Substitutions in a nanobody against an archaeal NIPSNAP protein

The surface that the nanobody covered on its target, a NIPSNAP domain-containing protein from Archaea, had two parts: a helical face mixing charged and hydrophobic side chains, and a neighbouring strand with backbone groups available for hydrogen bonding. All structures and effects on binding here were computed, not measured, each outcome reflecting how a structure prediction judged the interface.

Target sequence: MAMYMLYKTTAKSSKEMDDLRVQFQEIYKRHNVDIVGFWTNADAEKEFFYMSRYENEGDYKRKVEELHSDEEYKRLTSKVKEARMDFQSTRLIPKWVAE

Starting nanobody: QVQLVESGGGSVQAGGSLRLSCAASGNTDMFKAAGWFRQAPGKEREGVAALNLENLKPYYADSVKGRFTVSLDNAKNTVYLQMNSLKPEDTALYYCAASLMFNSRRLFLVSFYHYWGQGTQVTVSA

Here is the predicted structure of the unmutated complex.
């Protein structure tokens, strides 16, 4: 069953976080991580959301392990951790998903 | 490839202390949260303490607040549970767990954790 992860990051600087976000695109592509989208909270520009889709829990765990073995991912993640004030993740099970 | 191994369990009289250790191996950079759970015979596994691995903020179940302390030794890649003022009701098999996720409102849910140790027995006699 498909599984989605919703991530919320509260950034110290919206511009810095947006610049960092763009740098992950090639990394996600080479690991076949299906990114559904990136959003900001319209009423709080420092709150960033993004969502990824996985085939199941096993696919999620495997891809997280692959990403954390990628040296560029580790380097960029260290920058993201310094650029954020808060981080949350939520596991979602689809009830209905638009195409 | 990821392994969590608990140690430090044993028998102690009420009022005593024990320190549990959870040594992690493998690619541990991906962990966002560490948790301690316990399971007494005939009961559901319950969360006891948890740690945000990014900022080291601890979280405790009400039943252990003020008596238990969770901490991390980064150099040894080891999470500790210091248990003081132990009571017979603390008798249980204690498990450490690690999660790829962080959510402060979900830290005591078993399903939130992706990696588990085998458990270490703590027995507190009256």

Numbering is sequential along each chain and follows no antibody scheme. At the start, the nanobody's N27 and M30 in CDR1 and L100, H114 and Y115 in CDR3 lay along the target's helical face, from E57 to S69. Its K32, M101, F102 and S111 met the strand from F87 to R91, while E54 in CDR2 reached target K81 and R84. Each trial was made on the best design so far, called the baseline, and compared with it.

The first trial combined M30P, F102Y and S111G, and came out far behind in the prediction. M30 had rested against target V64, E65 and H68, while F102 and S111 had hydrogen-bonded through their backbones to target S89 and R91. The variant could not be placed reliably, and no single substitution could be blamed.

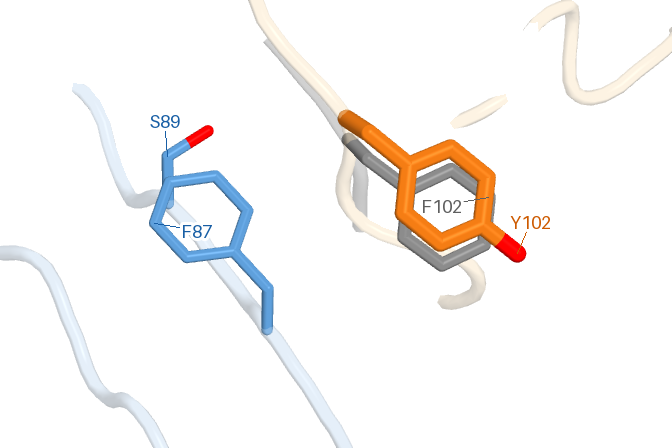
F102Y near target F87 and S89, with the old side chain gray, the new one orange and target residues blue. Dashes in these pictures mark polar contacts in a single prediction; the text goes by what most predictions agree on, which may be fewer bonds.

With N103Q in CDR3, computed binding went down sharply. N103 had only brushed target Q88, S89 and T90, yet lengthening its side chain by one methylene left no dependable pose. Such faint contacts did not explain the loss.

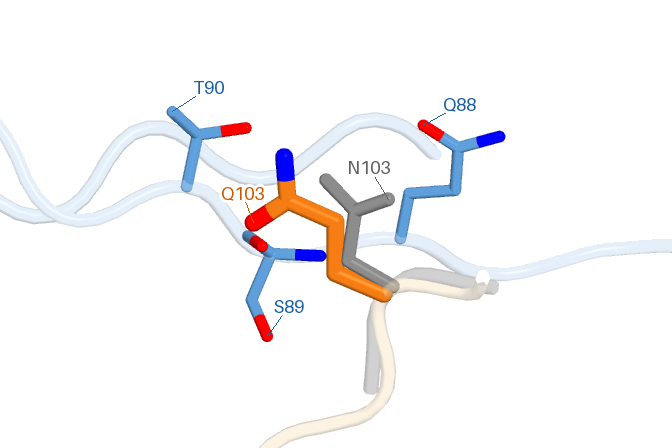
N103Q overlaid on the baseline pose, beside target Q88, S89 and T90.

L100W was computed to be strongly unfavorable. The leucine had nestled against target Y60, K61 and V64, where a ring, the aliphatic part of a lysine and a valine offer a hydrophobic seat. The variant had no convincing pose, perhaps because the indole was too bulky for that seat.

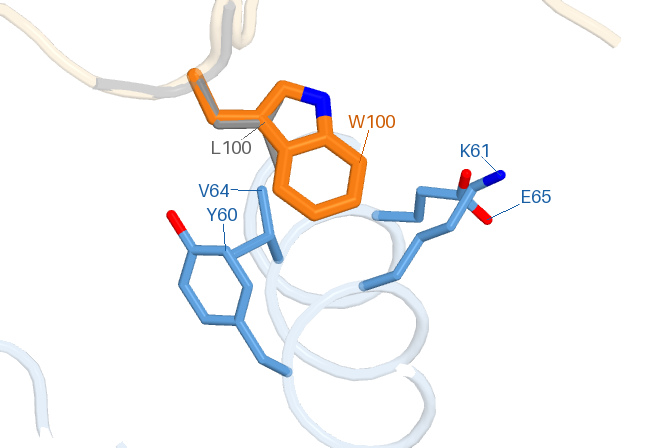
L100W with target Y60, K61, V64 and E65.

F102L left computed binding about level and was not kept. Leucine preserved the hydrogen bonding from its backbone to target S89 and also leaned on target F87. The aromatic ring seemed dispensable here, as one might expect of a residue held mainly through its backbone.

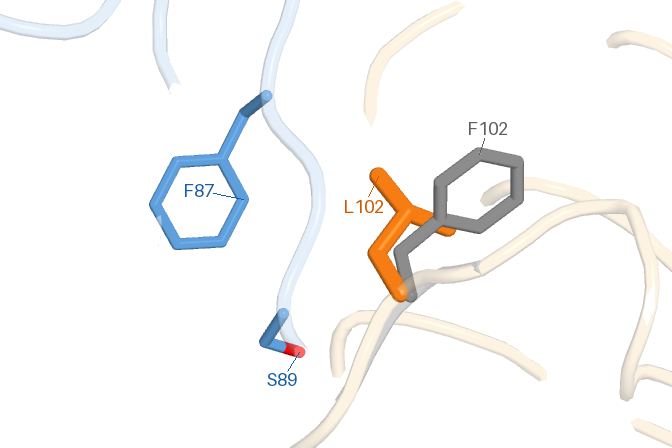
F102L beside target F87 and S89.

Together, L100F, F102Y and S111A fell far behind in the prediction. They altered the leucine on the target helix and both residues bonded to the strand, and no trustworthy pose emerged. Extra bulk at position 100 was a possible cause, though not an isolated one.

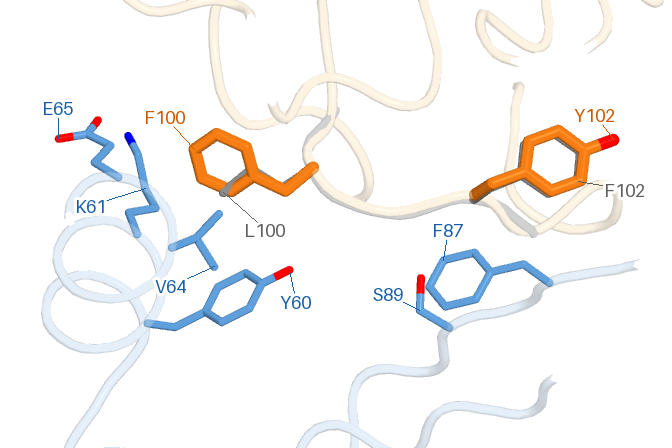
L100F and F102Y overlaid on the baseline pose, near target Y60, V64, F87 and S89.

The next trial made N27Q, E54T and F112E, and computed binding dropped steeply. N27 had hydrogen-bonded to target S69 and the backbone of H68, E54 had formed a salt bridge with target R84, and F112 in CDR3 had grazed target R91. With the variant's placement uncertain, their contributions could not be separated.

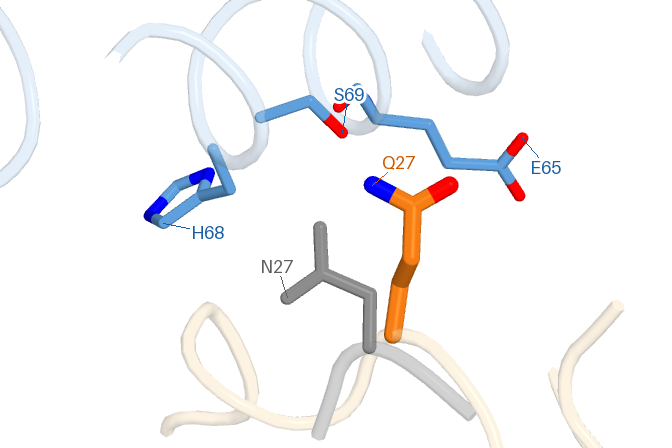
N27Q overlaid on the baseline pose, near target E65, H68 and S69.

N103I was computed to be highly unfavorable. It put a branched hydrocarbon beside the target strand and, like glutamine, gave no reliable pose. Asparagine's short polar side chain or its backbone preferences may have suited the shape of this loop.

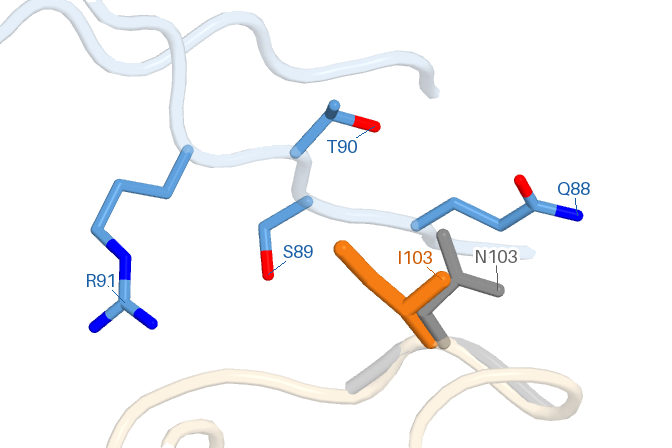
N103I overlaid on the baseline pose, along target Q88 to R91.

E54Q sent computed binding far down. The glutamate had lain against target K81 and paired with R84, whereas the variant could not be positioned with confidence. Since glutamine keeps nearly the same shape, the negative charge was probably what this basic patch required.

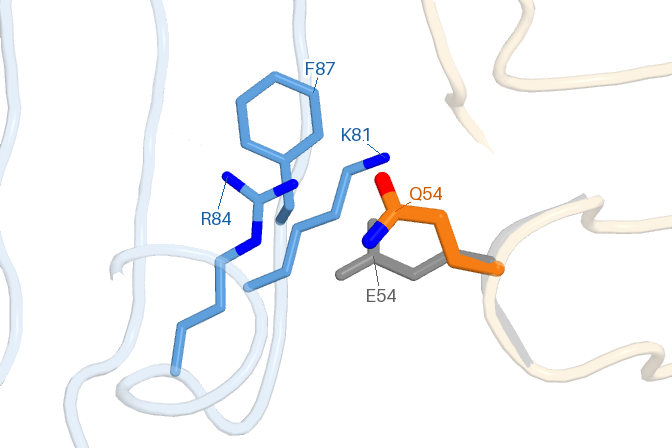
E54Q overlaid on the baseline pose, near target K81, R84 and F87.

R105N in CDR3 came out ahead in the prediction and became the baseline. Neither arginine nor asparagine touched the target consistently, but nearby N103 gained a hydrogen bond to the backbone of target S89. The benefit was presumably indirect, with the loop settling better against the strand.

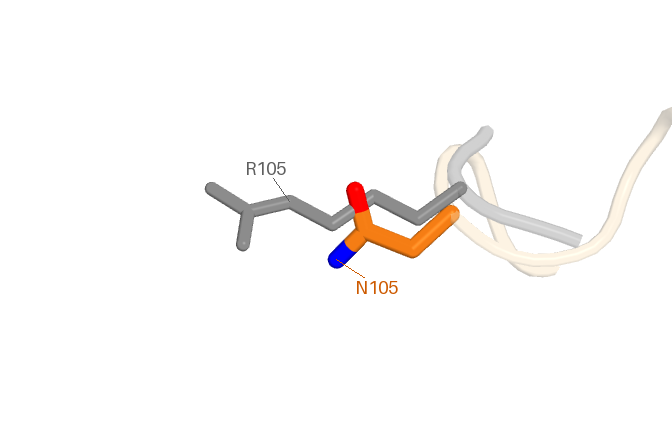
R105N, with no target residue close enough to be drawn.

M30P, F102Y and S111G were then applied to this new baseline, and computed binding fell heavily. This time the pose could be read. Proline kept target V64 and H68 but lost E65, while Y102 and G111 retained their predecessors' contacts. Elsewhere, the nanobody's D29 gained contact with target H68, but N103 lost its new hydrogen bond and Y115 let go of target K61 and E65. The disturbance thus seemed to spread beyond the substituted sites.

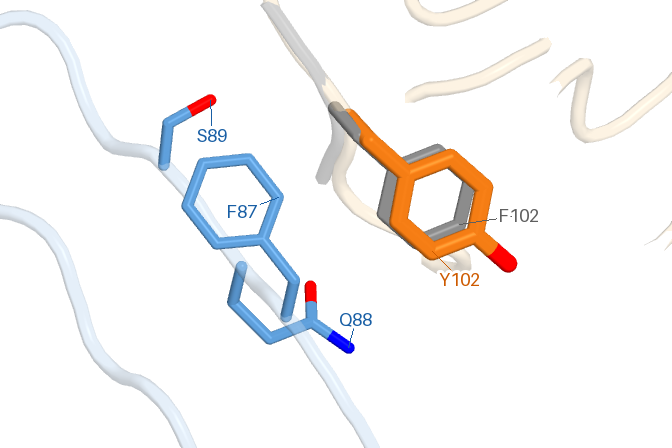
F102Y beside target F87, Q88 and S89.

The combination of N27L, K32L and S104D was computed to be favorable, and all three were carried forward. N27 had by now only skimmed the helix, whereas leucine packed against target E65. L32 kept the contact with target F87, plausibly a better partner for leucine than for a charged lysine, although F102 lost its own contact with that ring. In CDR3, D104 bonded through its backbone to target Q88, as serine had. The gain could be credited only to the set.

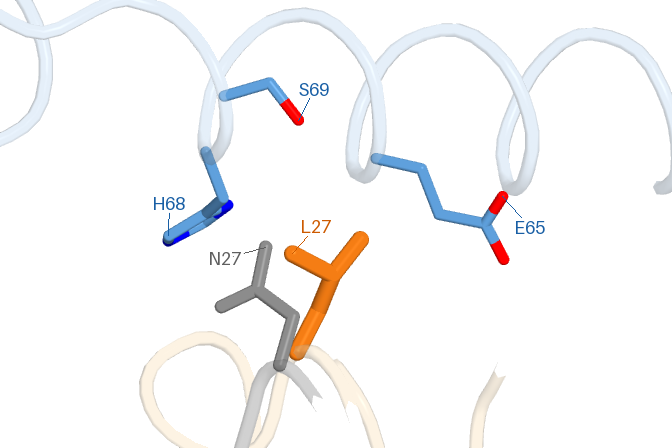
N27L near target E65, H68 and S69.

M101L finished far behind this baseline in the prediction. Methionine had spanned target M5 and R91, but leucine reached only M5. A long, flexible, unbranched side chain was apparently needed to touch both strand residues.

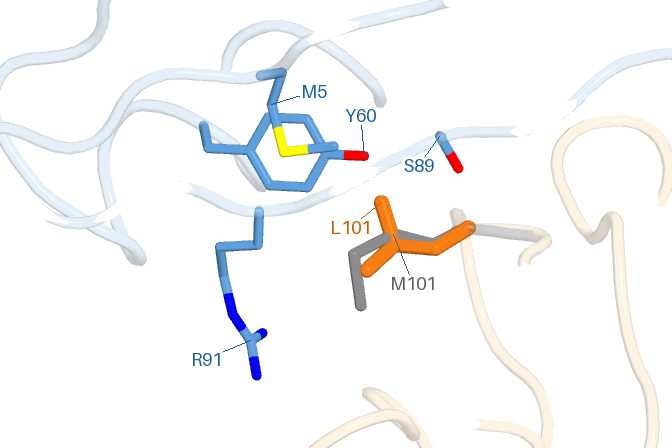
M101L with target M5, Y60, S89 and R91.

With M30L, computed binding went down. Leucine held on to target E65 and H68 but missed V64, and the nanobody's H114 lost its hydrogen bond to target E57 and its packing against K61. Methionine's reach may have helped seat the nanobody along the helix.

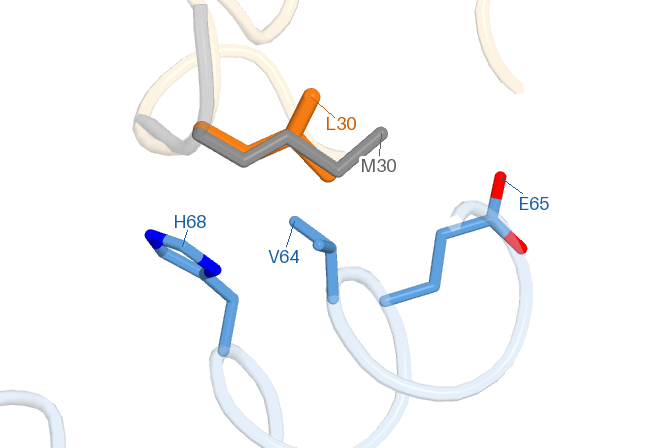
M30L against target V64, E65 and H68.

L32I, F102L and N103G together were computed to be very unfavorable. In the baseline, L32 had touched target F87, F102 had met Q88 and S89, and N103 had hydrogen-bonded to T90 and the S89 backbone. No credible pose remained. Removing the asparagine side chain was a reasonable suspect, but the trial did not isolate it.

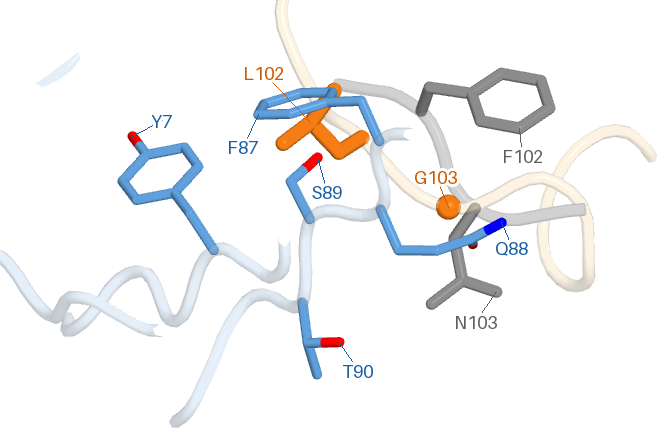
F102L and N103G overlaid on the baseline pose, near target Y7 and F87 to T90.

L100G lowered computed binding greatly. Where leucine had covered target Y60, K61 and V64, glycine scarcely reached Y60. The nanobody's H114 shifted from target K61 to Y60, and M101 lost target R91. Emptying the hydrophobic seat, and perhaps loosening the loop, evidently unsettled the neighbours too.

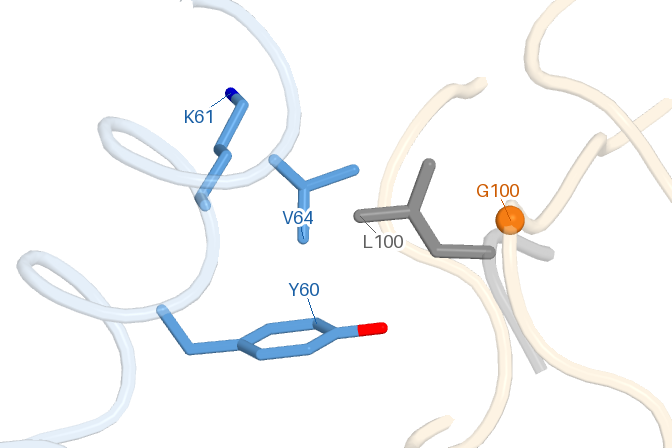
L100G with target Y60, K61 and V64.

A trial of M30V, L100Y and F102L came out far behind in the prediction. It shortened one side chain that had touched target V64, enlarged another and removed the ring beside target Q88. The pose was too uncertain to interpret, though the result matched the other trials with an aromatic residue at position 100.

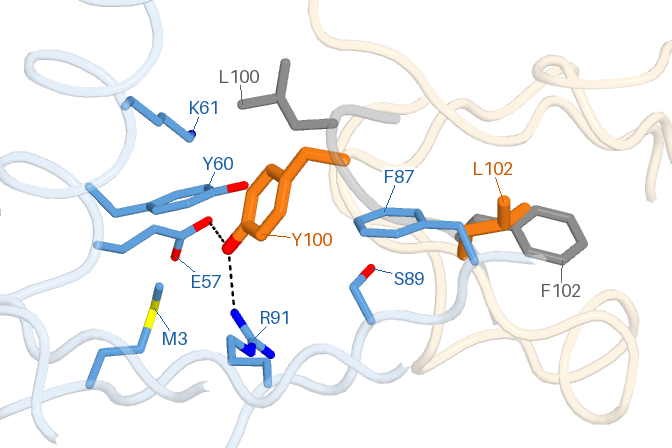
L100Y and F102L, with target residues including Y60, K61, F87 and S89.

For L27F, L100I and N103F, computed binding went down by a wide margin. F27 spread across target E65, H68 and S69, while I100 kept target Y60 and V64 but lost K61. F103 exchanged hydrogen bonds to target S89 and T90 for packing against Q88, and D104 lost its backbone bond to that glutamine. The added packing may not have repaid the loss of polar bonds along the strand.

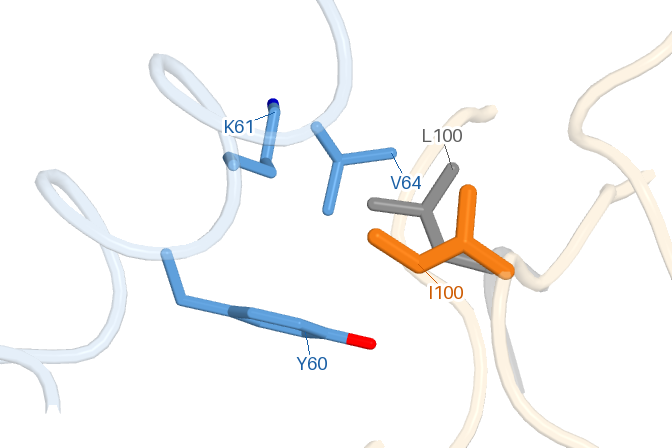
L100I near target Y60, K61 and V64.

L100I alone was about neutral in the prediction, so the baseline stood. Isoleucine again held target Y60 and V64. Both it and H114 lost contact with target K61, while M101 gained Y60. The previous trial's drop therefore probably came from L27F, N103F or the combination, rather than from isoleucine by itself.

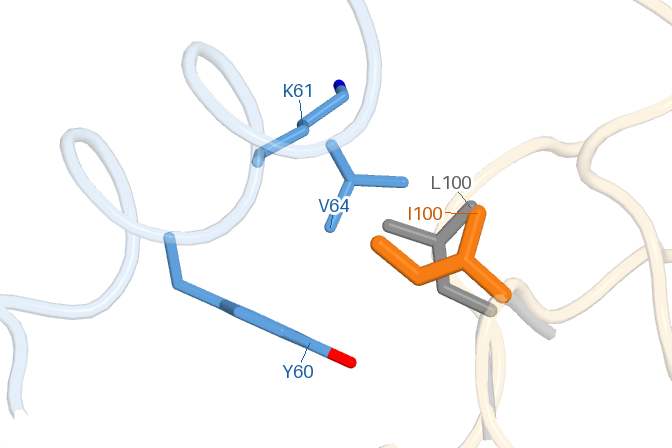
The single substitution L100I with target Y60, K61 and V64.

The best design overall carried N27L, K32L, S104D and R105N. It came out far ahead of the start in the prediction, with an interface modelled at moderate confidence.

Final nanobody: QVQLVESGGGSVQAGGSLRLSCAASGLTDMFLAAGWFRQAPGKEREGVAALNLENLKPYYADSVKGRFTVSLDNAKNTVYLQMNSLKPEDTALYYCAASLMFNDNRLFLVSFYHYWGQGTQVTVSA

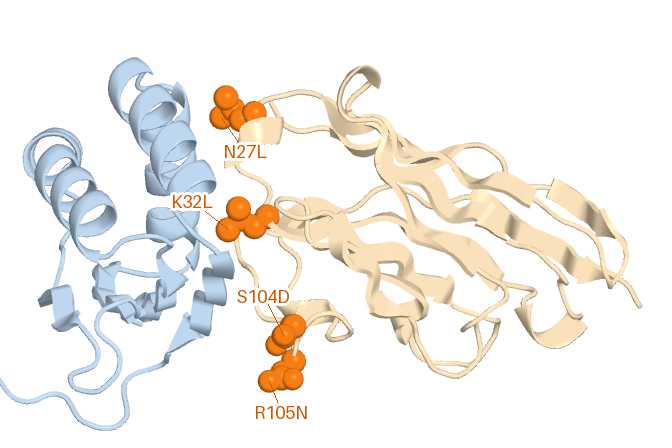
The final complex, with the target pale blue, the nanobody pale orange and side chains that differ from the start as orange spheres.

Against the target's helical face, the predictions favored a medium-sized aliphatic residue at nanobody position 100, either leucine or isoleucine, and methionine at 30, with H114 and Y115 bonding to target E57 and E65. Along the strand, they favored methionine at 101, asparagine at 103 and backbone hydrogen bonds from 102, 104 and 111. Phenylalanine and leucine did about equally at 102 when compared directly. Glutamate was preferred at 54, opposite target R84, as were asparagine over arginine at 105 and, as a set, leucines at 27 and 32 with aspartate at 104. The predictions argued against tryptophan or glycine at 100, and probably other aromatics there, as well as trading either methionine for leucine, neutralizing E54 or replacing N103.